# Designing a nanobody against a bacterial DUF1801 protein

The binder covers a stretch of the target running from its N-terminal helix, across a tyrosine-bearing loop, to a group of strands that mix aromatic and polar side chains. The target is a bacterial DUF1801 domain-containing protein, possibly one domain of it, and the binder is a 122-residue nanobody.

Target sequence: MVSVDEYLAGTSAPNREALERIRRVIKQSLPDAIEQMSYGIPGFKYQGKYLCGYAAFKNHLSFFPASNAIAELHDELAGYKLSKGTIQFTLDNQIPEPLLVKLLAVRRSEIESKK

Starting binder: QVQLQESGGGSVQAGGSLTLSCAASGYTDNIIQMGWFRQAPGKENEGVAAILAIGGPTTYADSVKGRFTISRDNAKDTVYLRMNSLKPEDTAIYYCASVDEDPEEFAFKIYWGQGTQVTVSS

Co-folded model of the target and the binder:
Amino acid sequence: MVSVDEYLAGTSAPNREALERIRRVIKQSLPDAIEQMSYGIPGFKYQGKYLCGYAAFKNHLSFFPASNAIAELHDELAGYKLSKGTIQFTLDNQIPEPLLVKLLAVRRSEIESKK
Amino acid sequence: QVQLQESGGGSVQAGGSLTLSCAASGYTDNIIQMGWFRQAPGKENEGVAAILAIGGPTTYADSVKGRFTISRDNAKDTVYLRMNSLKPEDTAIYYCASVDEDPEEFAFKIYWGQGTQVTVSS
């Protein structure tokens, strides 16, 4: 199975830098989250549940913070192409750290409230 | 939505070689990885090989390591499975699959081809 480090090593240097930044923010924000690969994409689980994922594509990068996080923070995400579960971004319009932290907090609270 | 078309299946004697192709068409911008699964008569579906769309790492089932090679032509959105040193146990329907970004629900959706028969006789 491909590891997160192997995935990131296979990306272009600019994409790798952008994804490594997201990886660091997640580790700093939720140290208890477990890093893993799912379906070829790096991501994290928290308390046994999906927390988030991130990936590079041909023409964009994506952050996958689950649908409730996107819905709750929709107004702050106006500059990004969105779907229910995906925030698409580019190297010249990345997701700032404070917004990443907010997205993670919403998903974390959702996971904790379902217990 | 992506569409997958396999080709290259057929019959070959043990020790022989075949190369399968899988061309992805339609909406290919969200492909995460492509790969091959196989199903022999009376057996469960088995993952054979996979390659990430971003290029780089490949994975293989232990039963095919050293004999099969997956590769990708980035310009054509096509993956290949080169199968060498074929054995009767490799007889199966081989399915191309892609794992794609899912814009509606969760992060991923799997698309399947129709399958191509590979038969290896003694």

Numbering runs sequentially along each chain and follows no antibody scheme. All structures and binding effects here are computed estimates, not measurements. Mutations are always in the binder, and each variant is built on and compared with the current lead, initially the starting design.

## CDR1 and CDR2 around the helix and loops

Here p.Asp29Trp lowers predicted binding. Asp29, in CDR1, only grazes the target's loop from Phe57 to His60. Tryptophan puts a bulky, uncharged ring beside the target's Lys58, which may suit an acid better. The variant has no reliable modelled pose, so its new contacts are unknown.

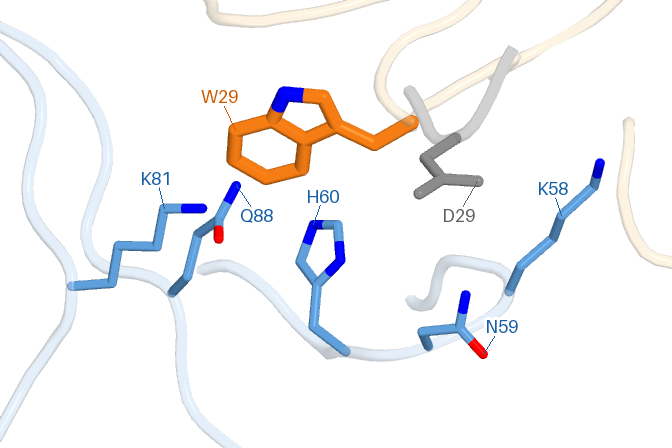
The p.Asp29Trp variant laid onto the earlier pose near target Lys58, Asn59 and His60, with the old side chain gray, the new one orange and target residues blue. These views use one predicted model apiece and draw its polar contacts as dashes; the text goes by what most predictions agree on, which may be fewer bonds.

What p.Thr59Val + p.Ala107Gly produces is weaker predicted binding. Thr59 in CDR2 rests against the target's Met1, while Ala107 in CDR3 has no consistent partner. Valine removes a hydroxyl and glycine may loosen the loop, but the pose becomes uncertain and neither mutation can be singled out.

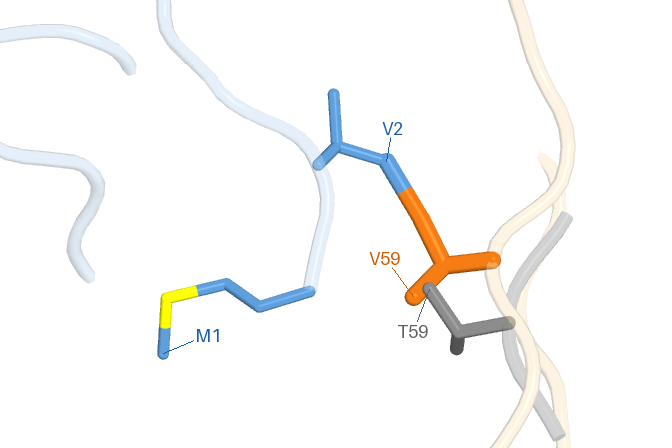
The p.Thr59Val mutation beside target Met1 and Val2.

For p.Ile54Phe + p.Thr59Val, predicted binding moves sharply downward. Ile54 in CDR2 nestles against the target's Tyr7 and Ala56, where a rigid ring may be hard to fit. The residue touching target Met1 changes too, and no dependable pose emerges to separate their effects.

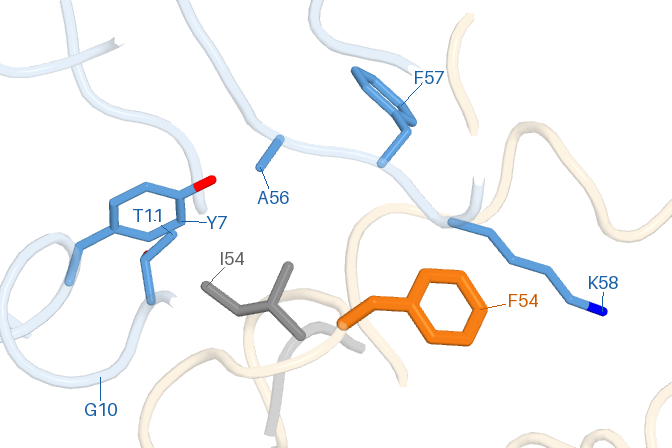
The p.Ile54Phe mutation near target Tyr7, Ala56 and Phe57.

With p.Ile31Leu + p.Leu52Phe included, the binder is expected to underperform the current lead. Ile31 in CDR1 just brushes the target's Phe57, whereas Leu52 in CDR2 sits against target Tyr7 and Gly40. Both replacements remain hydrophobic, so shape is a plausible problem, although the new pose is too uncertain to show it.

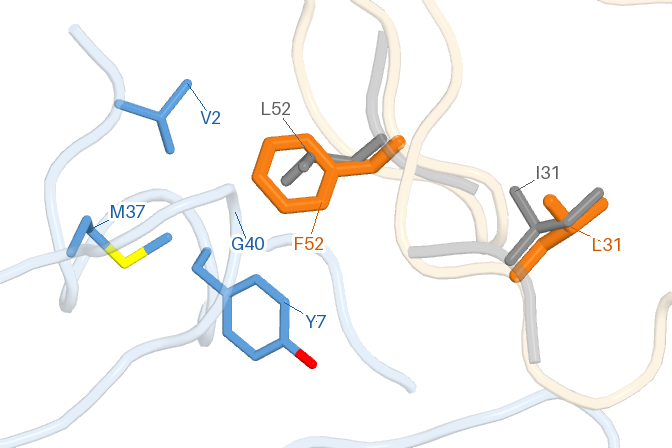
The p.Ile31Leu + p.Leu52Phe variant, with target Val2, Tyr7, Met37 and Gly40.

The p.Ile54Lys + p.Phe108Met variant is predicted to bind far worse and is dropped. Lysine brings a charge to the contact with target Tyr7 and Ala56, while methionine replaces the CDR3 ring lying on target Tyr39 and Ile41. Two hydrophobic contacts change at once, and the binder has no trustworthy placement.

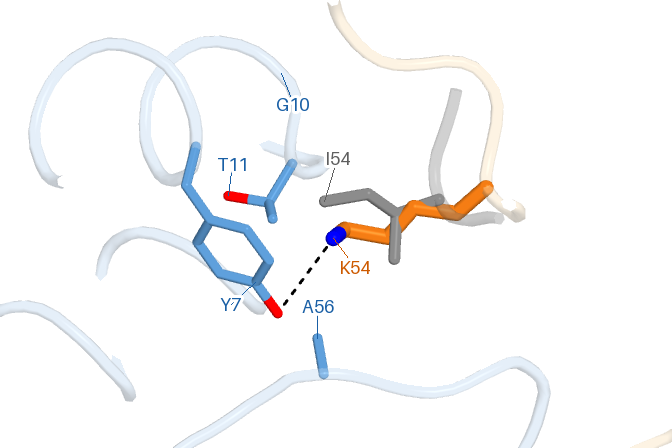
The p.Ile54Lys mutation near target Tyr7, Gly10, Thr11 and Ala56.

## The strand surface and the N-terminal helix

What p.Glu101Asp does is greatly reduce predicted binding. Glu101 in CDR3 lies against the target's Phe57 and Phe64 and hydrogen-bonds to target His60, Ser62 and Gln88. Aspartate keeps the charge but is one methylene shorter, and the pose becomes unreliable. Charge alone is evidently insufficient in the model; the carboxylate probably needs glutamate's reach.

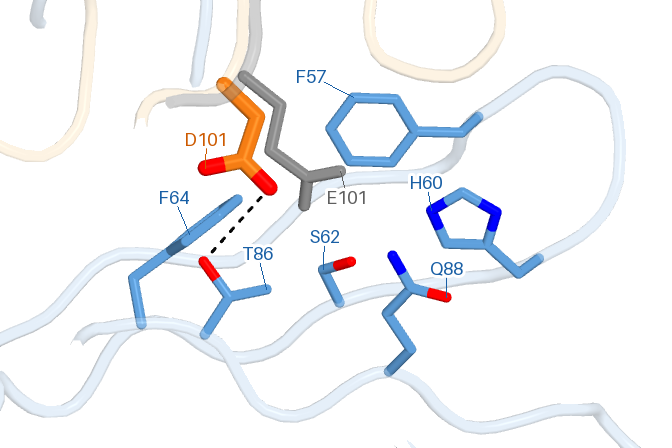
The p.Glu101Asp mutation among target Phe57, His60, Ser62, Phe64 and Gln88.

Here p.Leu52Lys lowers predicted binding steeply. Leucine's nonpolar contact with target Tyr7 and Gly40 is exchanged for a flexible, charged side chain, and no convincing pose results. A likely reason is that lysine fits this patch poorly and must give up water without gaining an acidic partner.

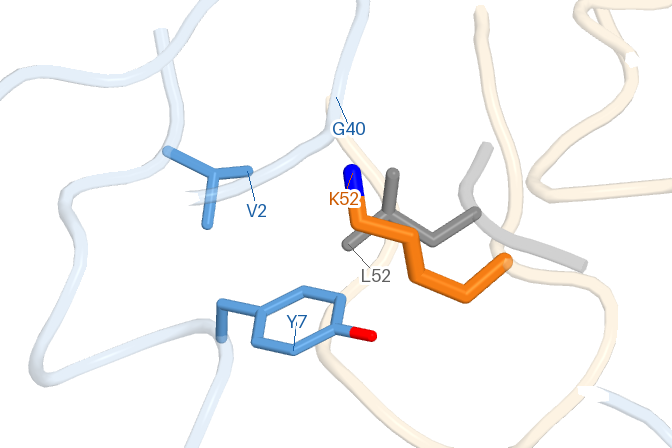
The p.Leu52Lys mutation beside target Val2, Tyr7 and Gly40.

What p.Gln33Lys + p.Gly55Gln produces is tighter predicted binding, and this variant becomes the current lead. In CDR1, Gln33 hydrogen-bonds to the backbone of target Tyr39, whereas Lys33 only skims Tyr39 and Gly40. In CDR2, Gly55 scarcely reaches target Gly10, but Gln55 hydrogen-bonds to target Tyr7 and lies along Tyr7, Gly10 and Thr11. The binder's Ile54 also trades target Tyr7 for Phe57. Filling the space beside the helix is an attractive explanation, but neither mutation is tested alone.

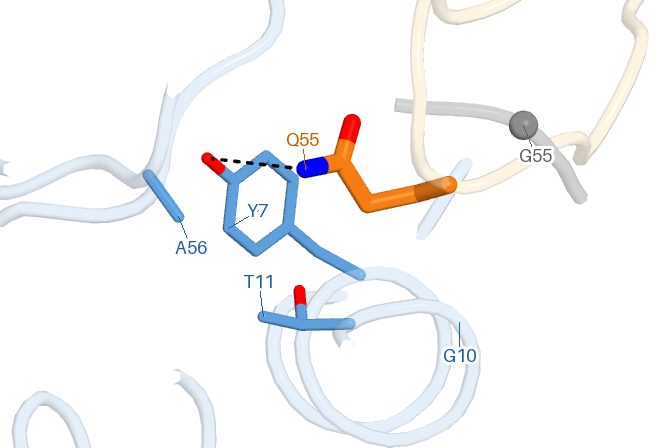
The p.Gly55Gln mutation with target Tyr7, Gly10, Thr11 and Ala56.

For p.Pro57Ile, the direction of predicted binding is upward, and it joins the current lead. At this stage the binder's Pro57, in CDR2, touches only target Val2, while isoleucine reaches both Val2 and Glu6. The branched side chain probably covers the start of the helix better, outweighing the packing that binder Gln55 loses against target Thr11.

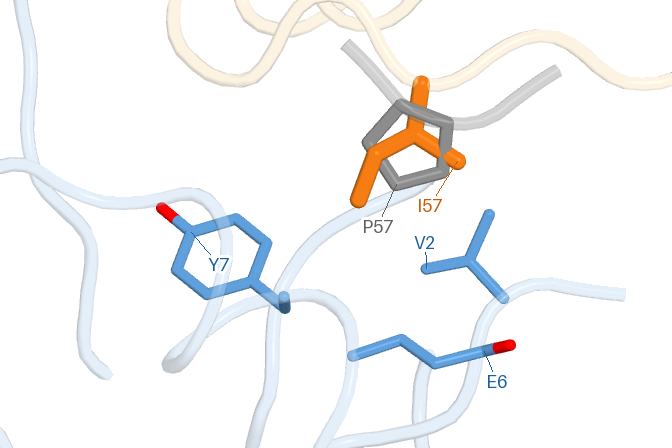
The p.Pro57Ile mutation beside target Val2, Glu6 and Tyr7.

As long as p.Gln55Leu + p.Glu105Leu is included, the binder is expected to fall far behind the current lead. Gln55 now lies on target Tyr7 and Gly10 and hydrogen-bonds to Thr11, a bond leucine's side chain cannot make. Glu105 in CDR3 has only glancing contact with target Lys84 and Gly85. Losing either polar group could matter, and the uncertain pose cannot tell us which.

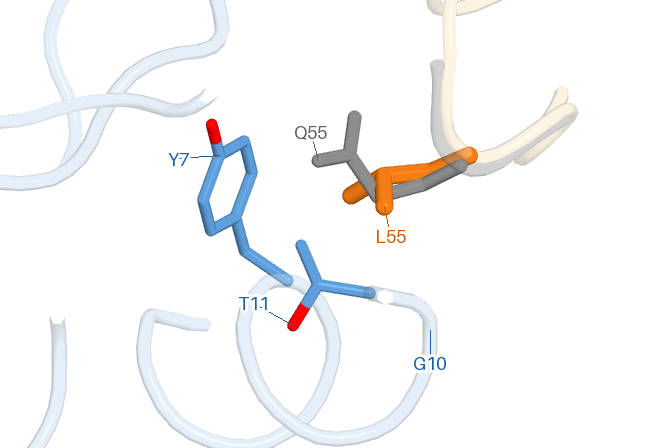
The p.Gln55Leu mutation near target Tyr7, Gly10 and Thr11.

## CDR3 across the strands and neighbouring loops

The p.Ile31Gly + p.Glu101Tyr variant is set aside, with worse predicted binding. Position 31 remains at the fringe of target Phe57. Tyr101 keeps contact with target Phe64 but loses glutamate's packing on Phe57 and Thr86 and its hydrogen bonds to His60, Ser62 and Gln88. The binder's Ile32 also leaves target Phe57. The lost polar network is the likelier cause, though glycine may contribute.

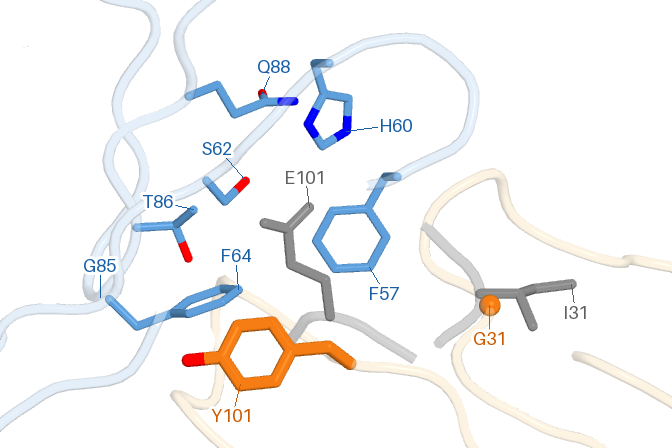
The p.Ile31Gly + p.Glu101Tyr variant, with target Phe57, His60, Ser62, Phe64 and Gln88.

What p.Glu104Tyr + p.Phe108Gln does is reduce predicted binding. Glu104 lightly touches target Lys84 and Gly85, and Tyr104 finds no stable partner. Phe108 spans target Tyr39, Ile41 and Phe64, while Gln108 retains only Tyr39, suggesting that an amide suits this hydrophobic patch poorly. Elsewhere, binder Asp29 loses a hydrogen bond to target Asn59, and binder Glu101 loses contact with target Thr86.

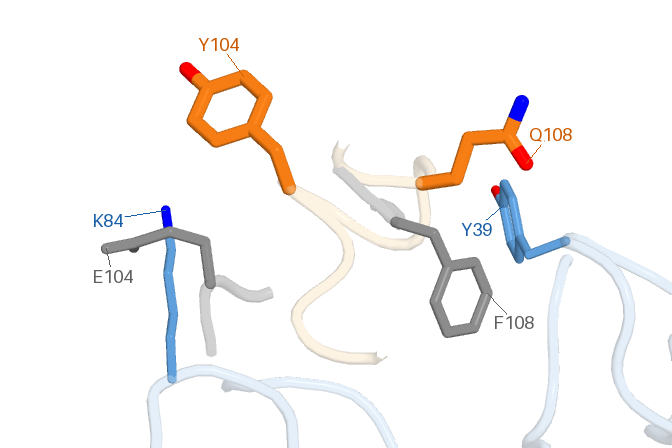
The p.Glu104Tyr + p.Phe108Gln variant near target Tyr39 and Lys84, with the old binder laid onto the new pose.

Here p.Gln55Leu + p.Glu101Gln lowers predicted binding drastically. Leucine again removes the amide that bonds to target Thr11. Gln101 keeps glutamate's length but loses its charge and turns an acceptor into a donor, which may upset the bonds to target His60, Ser62 and Gln88. No credible pose remains, and either mutation could be responsible.

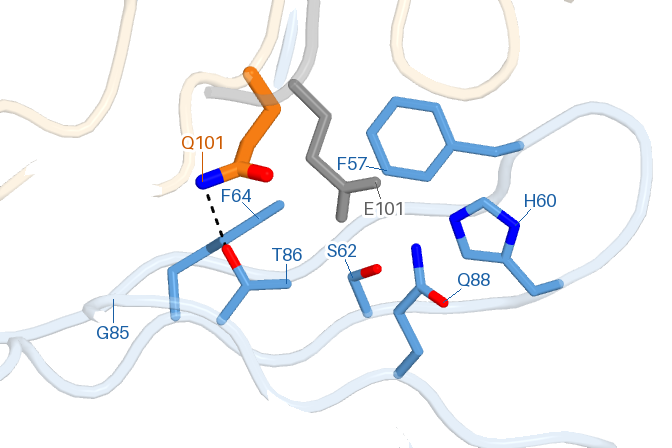
The p.Glu101Gln mutation among target Phe57, His60, Ser62, Phe64 and Gln88.

What p.Glu104Phe + p.Phe108Met produces is essentially unaltered predicted binding, so the current lead stays. Phe104 remains peripheral, brushing target Ser83 and Lys84. Met108 keeps target Ile41 but gives up Tyr39 and Phe64, so the contacts alone do not explain the tie. Methionine's nonpolar character may be enough here, which would point to Lys54 as the greater problem in the earlier variant carrying Met108.

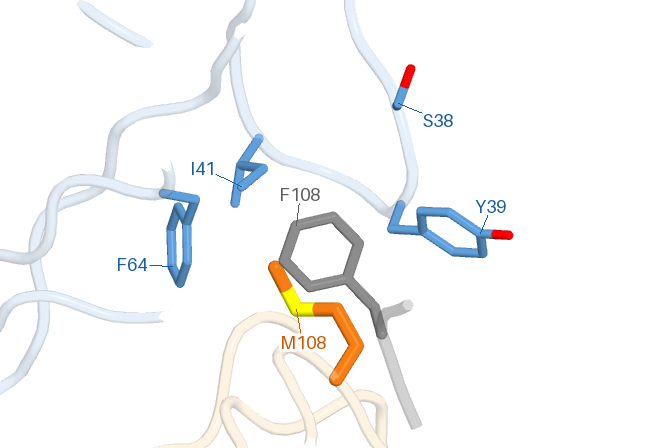
The p.Phe108Met mutation beside target Tyr39, Ile41 and Phe64.

For p.Phe106Leu, predicted binding moves in neither direction to speak of, and the mutation is not kept. Phe106 has no persistent target contact in the current lead, and leucine only just reaches target Thr86. Exchanging hydrophobic residues that hardly engage the target presumably changes little.

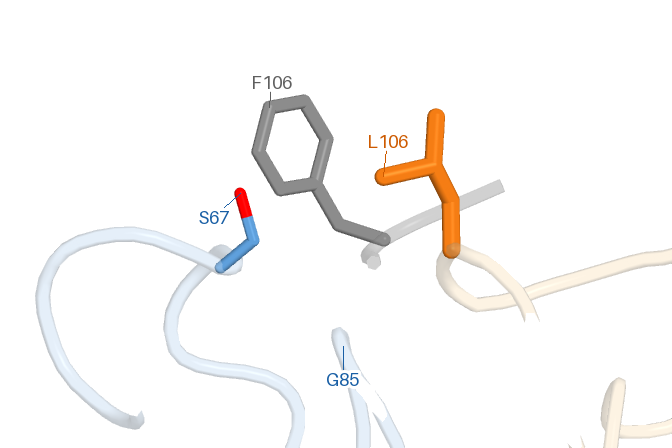
The p.Phe106Leu mutation near target Ser67 and Gly85, with the old binder laid onto the new pose.

With p.Ala107Pro + p.Ile110Thr included, the binder is expected to outbind the current lead, and it takes over that role. Neither original CDR3 residue holds a steady contact, and Thr110 makes none either, but Pro107 settles against target Phe64. Binder Glu105 gains a hydrogen bond to target Ser67, and binder Phe106 now meets target Tyr39. Proline may fix the loop in a favorable shape, though an indirect contribution from Thr110 cannot be excluded.

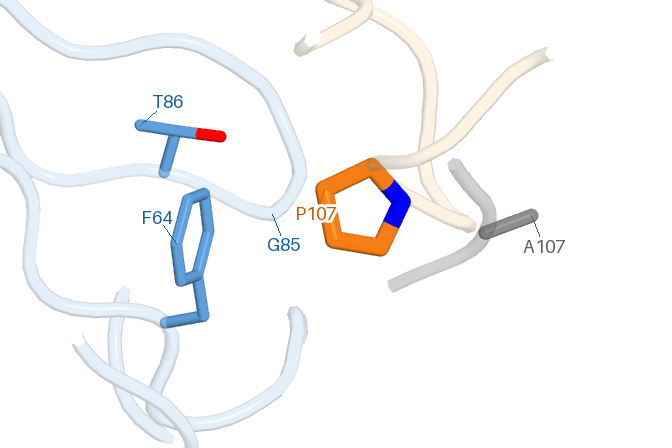
The p.Ala107Pro mutation near target Phe64, Gly85 and Thr86, with the old binder laid onto the new pose.

## The interface around target Lys58, His60 and Lys84

The p.Asp29Asn + p.Glu101Ser variant is predicted to bind worse and is discarded. Asp29 now forms a salt bridge with target Lys58, whereas neutral Asn29 merely grazes that loop. Ser101 still touches target Phe57 and Phe64 but loses Thr86 and the hydrogen bonds to His60, Ser62 and Gln88. Binder Asn30 picks up a bond to target His60, while binder Lys33 and Glu105 lose packing on target Gly40 and Lys84, respectively. Removing either carboxylate could account for the decline.

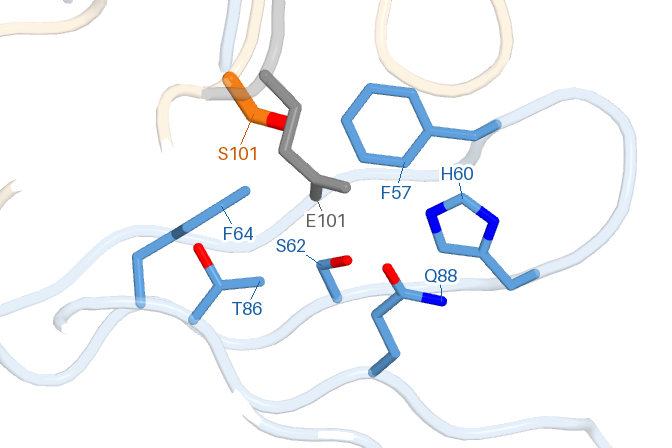
The p.Glu101Ser mutation among target Phe57, His60, Ser62, Phe64 and Gln88.

What p.Glu104Pro does is weaken predicted binding, so it is not adopted. In this lead Glu104 forms a salt bridge with target Lys84, which proline hardly touches. Binder Glu105 also loses packing on target Ser67 and Lys84, and binder Gln55 loses its bond to target Tyr7. Phenylalanine was tolerated here in a paired variant before the bridge formed, so the cost may reflect the newer loop arrangement, proline's backbone constraint, or both.

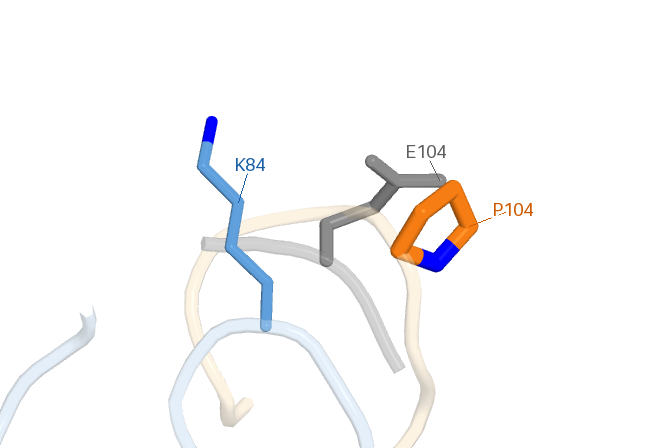
The p.Glu104Pro mutation beside target Lys84.

## The complex as a whole

The best design carries p.Gln33Lys + p.Gly55Gln + p.Pro57Ile + p.Ala107Pro + p.Ile110Thr. Its interface is modelled with confidence, and it is predicted to bind far better than the starting design.

Final binder: QVQLQESGGGSVQAGGSLTLSCAASGYTDNIIKMGWFRQAPGKENEGVAAILAIQGITTYADSVKGRFTISRDNAKDTVYLRMNSLKPEDTAIYYCASVDEDPEEFPFKTYWGQGTQVTVSS

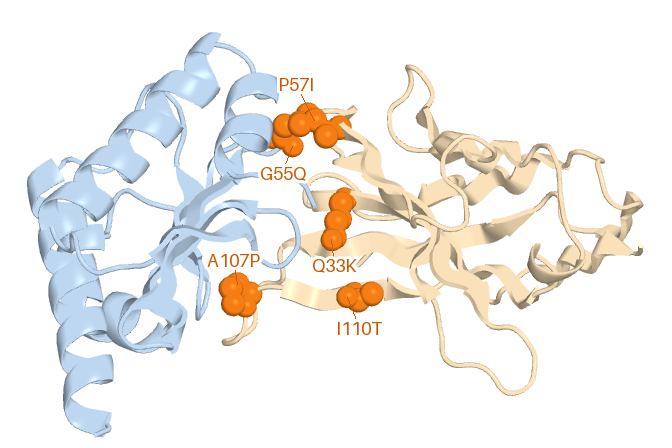
The whole final complex, with the target pale blue, the binder pale orange and side chains that differ from the start as orange spheres.

## What this target wants from a binder

The predictions favor glutamate at binder position 101, long enough to pass target Phe57 and Phe64 and bond with His60, Ser62 and Gln88. Every variant replacing it fares worse, although only aspartate is tested alone.

Along the target's helix, they favor aliphatic binder residues at 52 and 57, with glutamine at 55 bonding to target Tyr7 and Thr11. Binder Ile32 and Ile54 flank target Phe57. Over target Tyr39, Ile41 and Phe64, the preferred arrangement has binder Phe106, Pro107 and a hydrophobic residue at 108. At the edges, binder Asp29 and Glu104 pair with target Lys58 and Lys84, and binder Glu105 bonds to target Ser67.

The predictions argue against lysine at binder position 52, proline at 104 and shortening Glu101. With less certainty, because the mutations come in pairs, they disfavor phenylalanine at 52 or 54, lysine at 54, leucine at 55, valine at 59 and glutamine at 108. Tryptophan at 29, tested alone, is also one to avoid.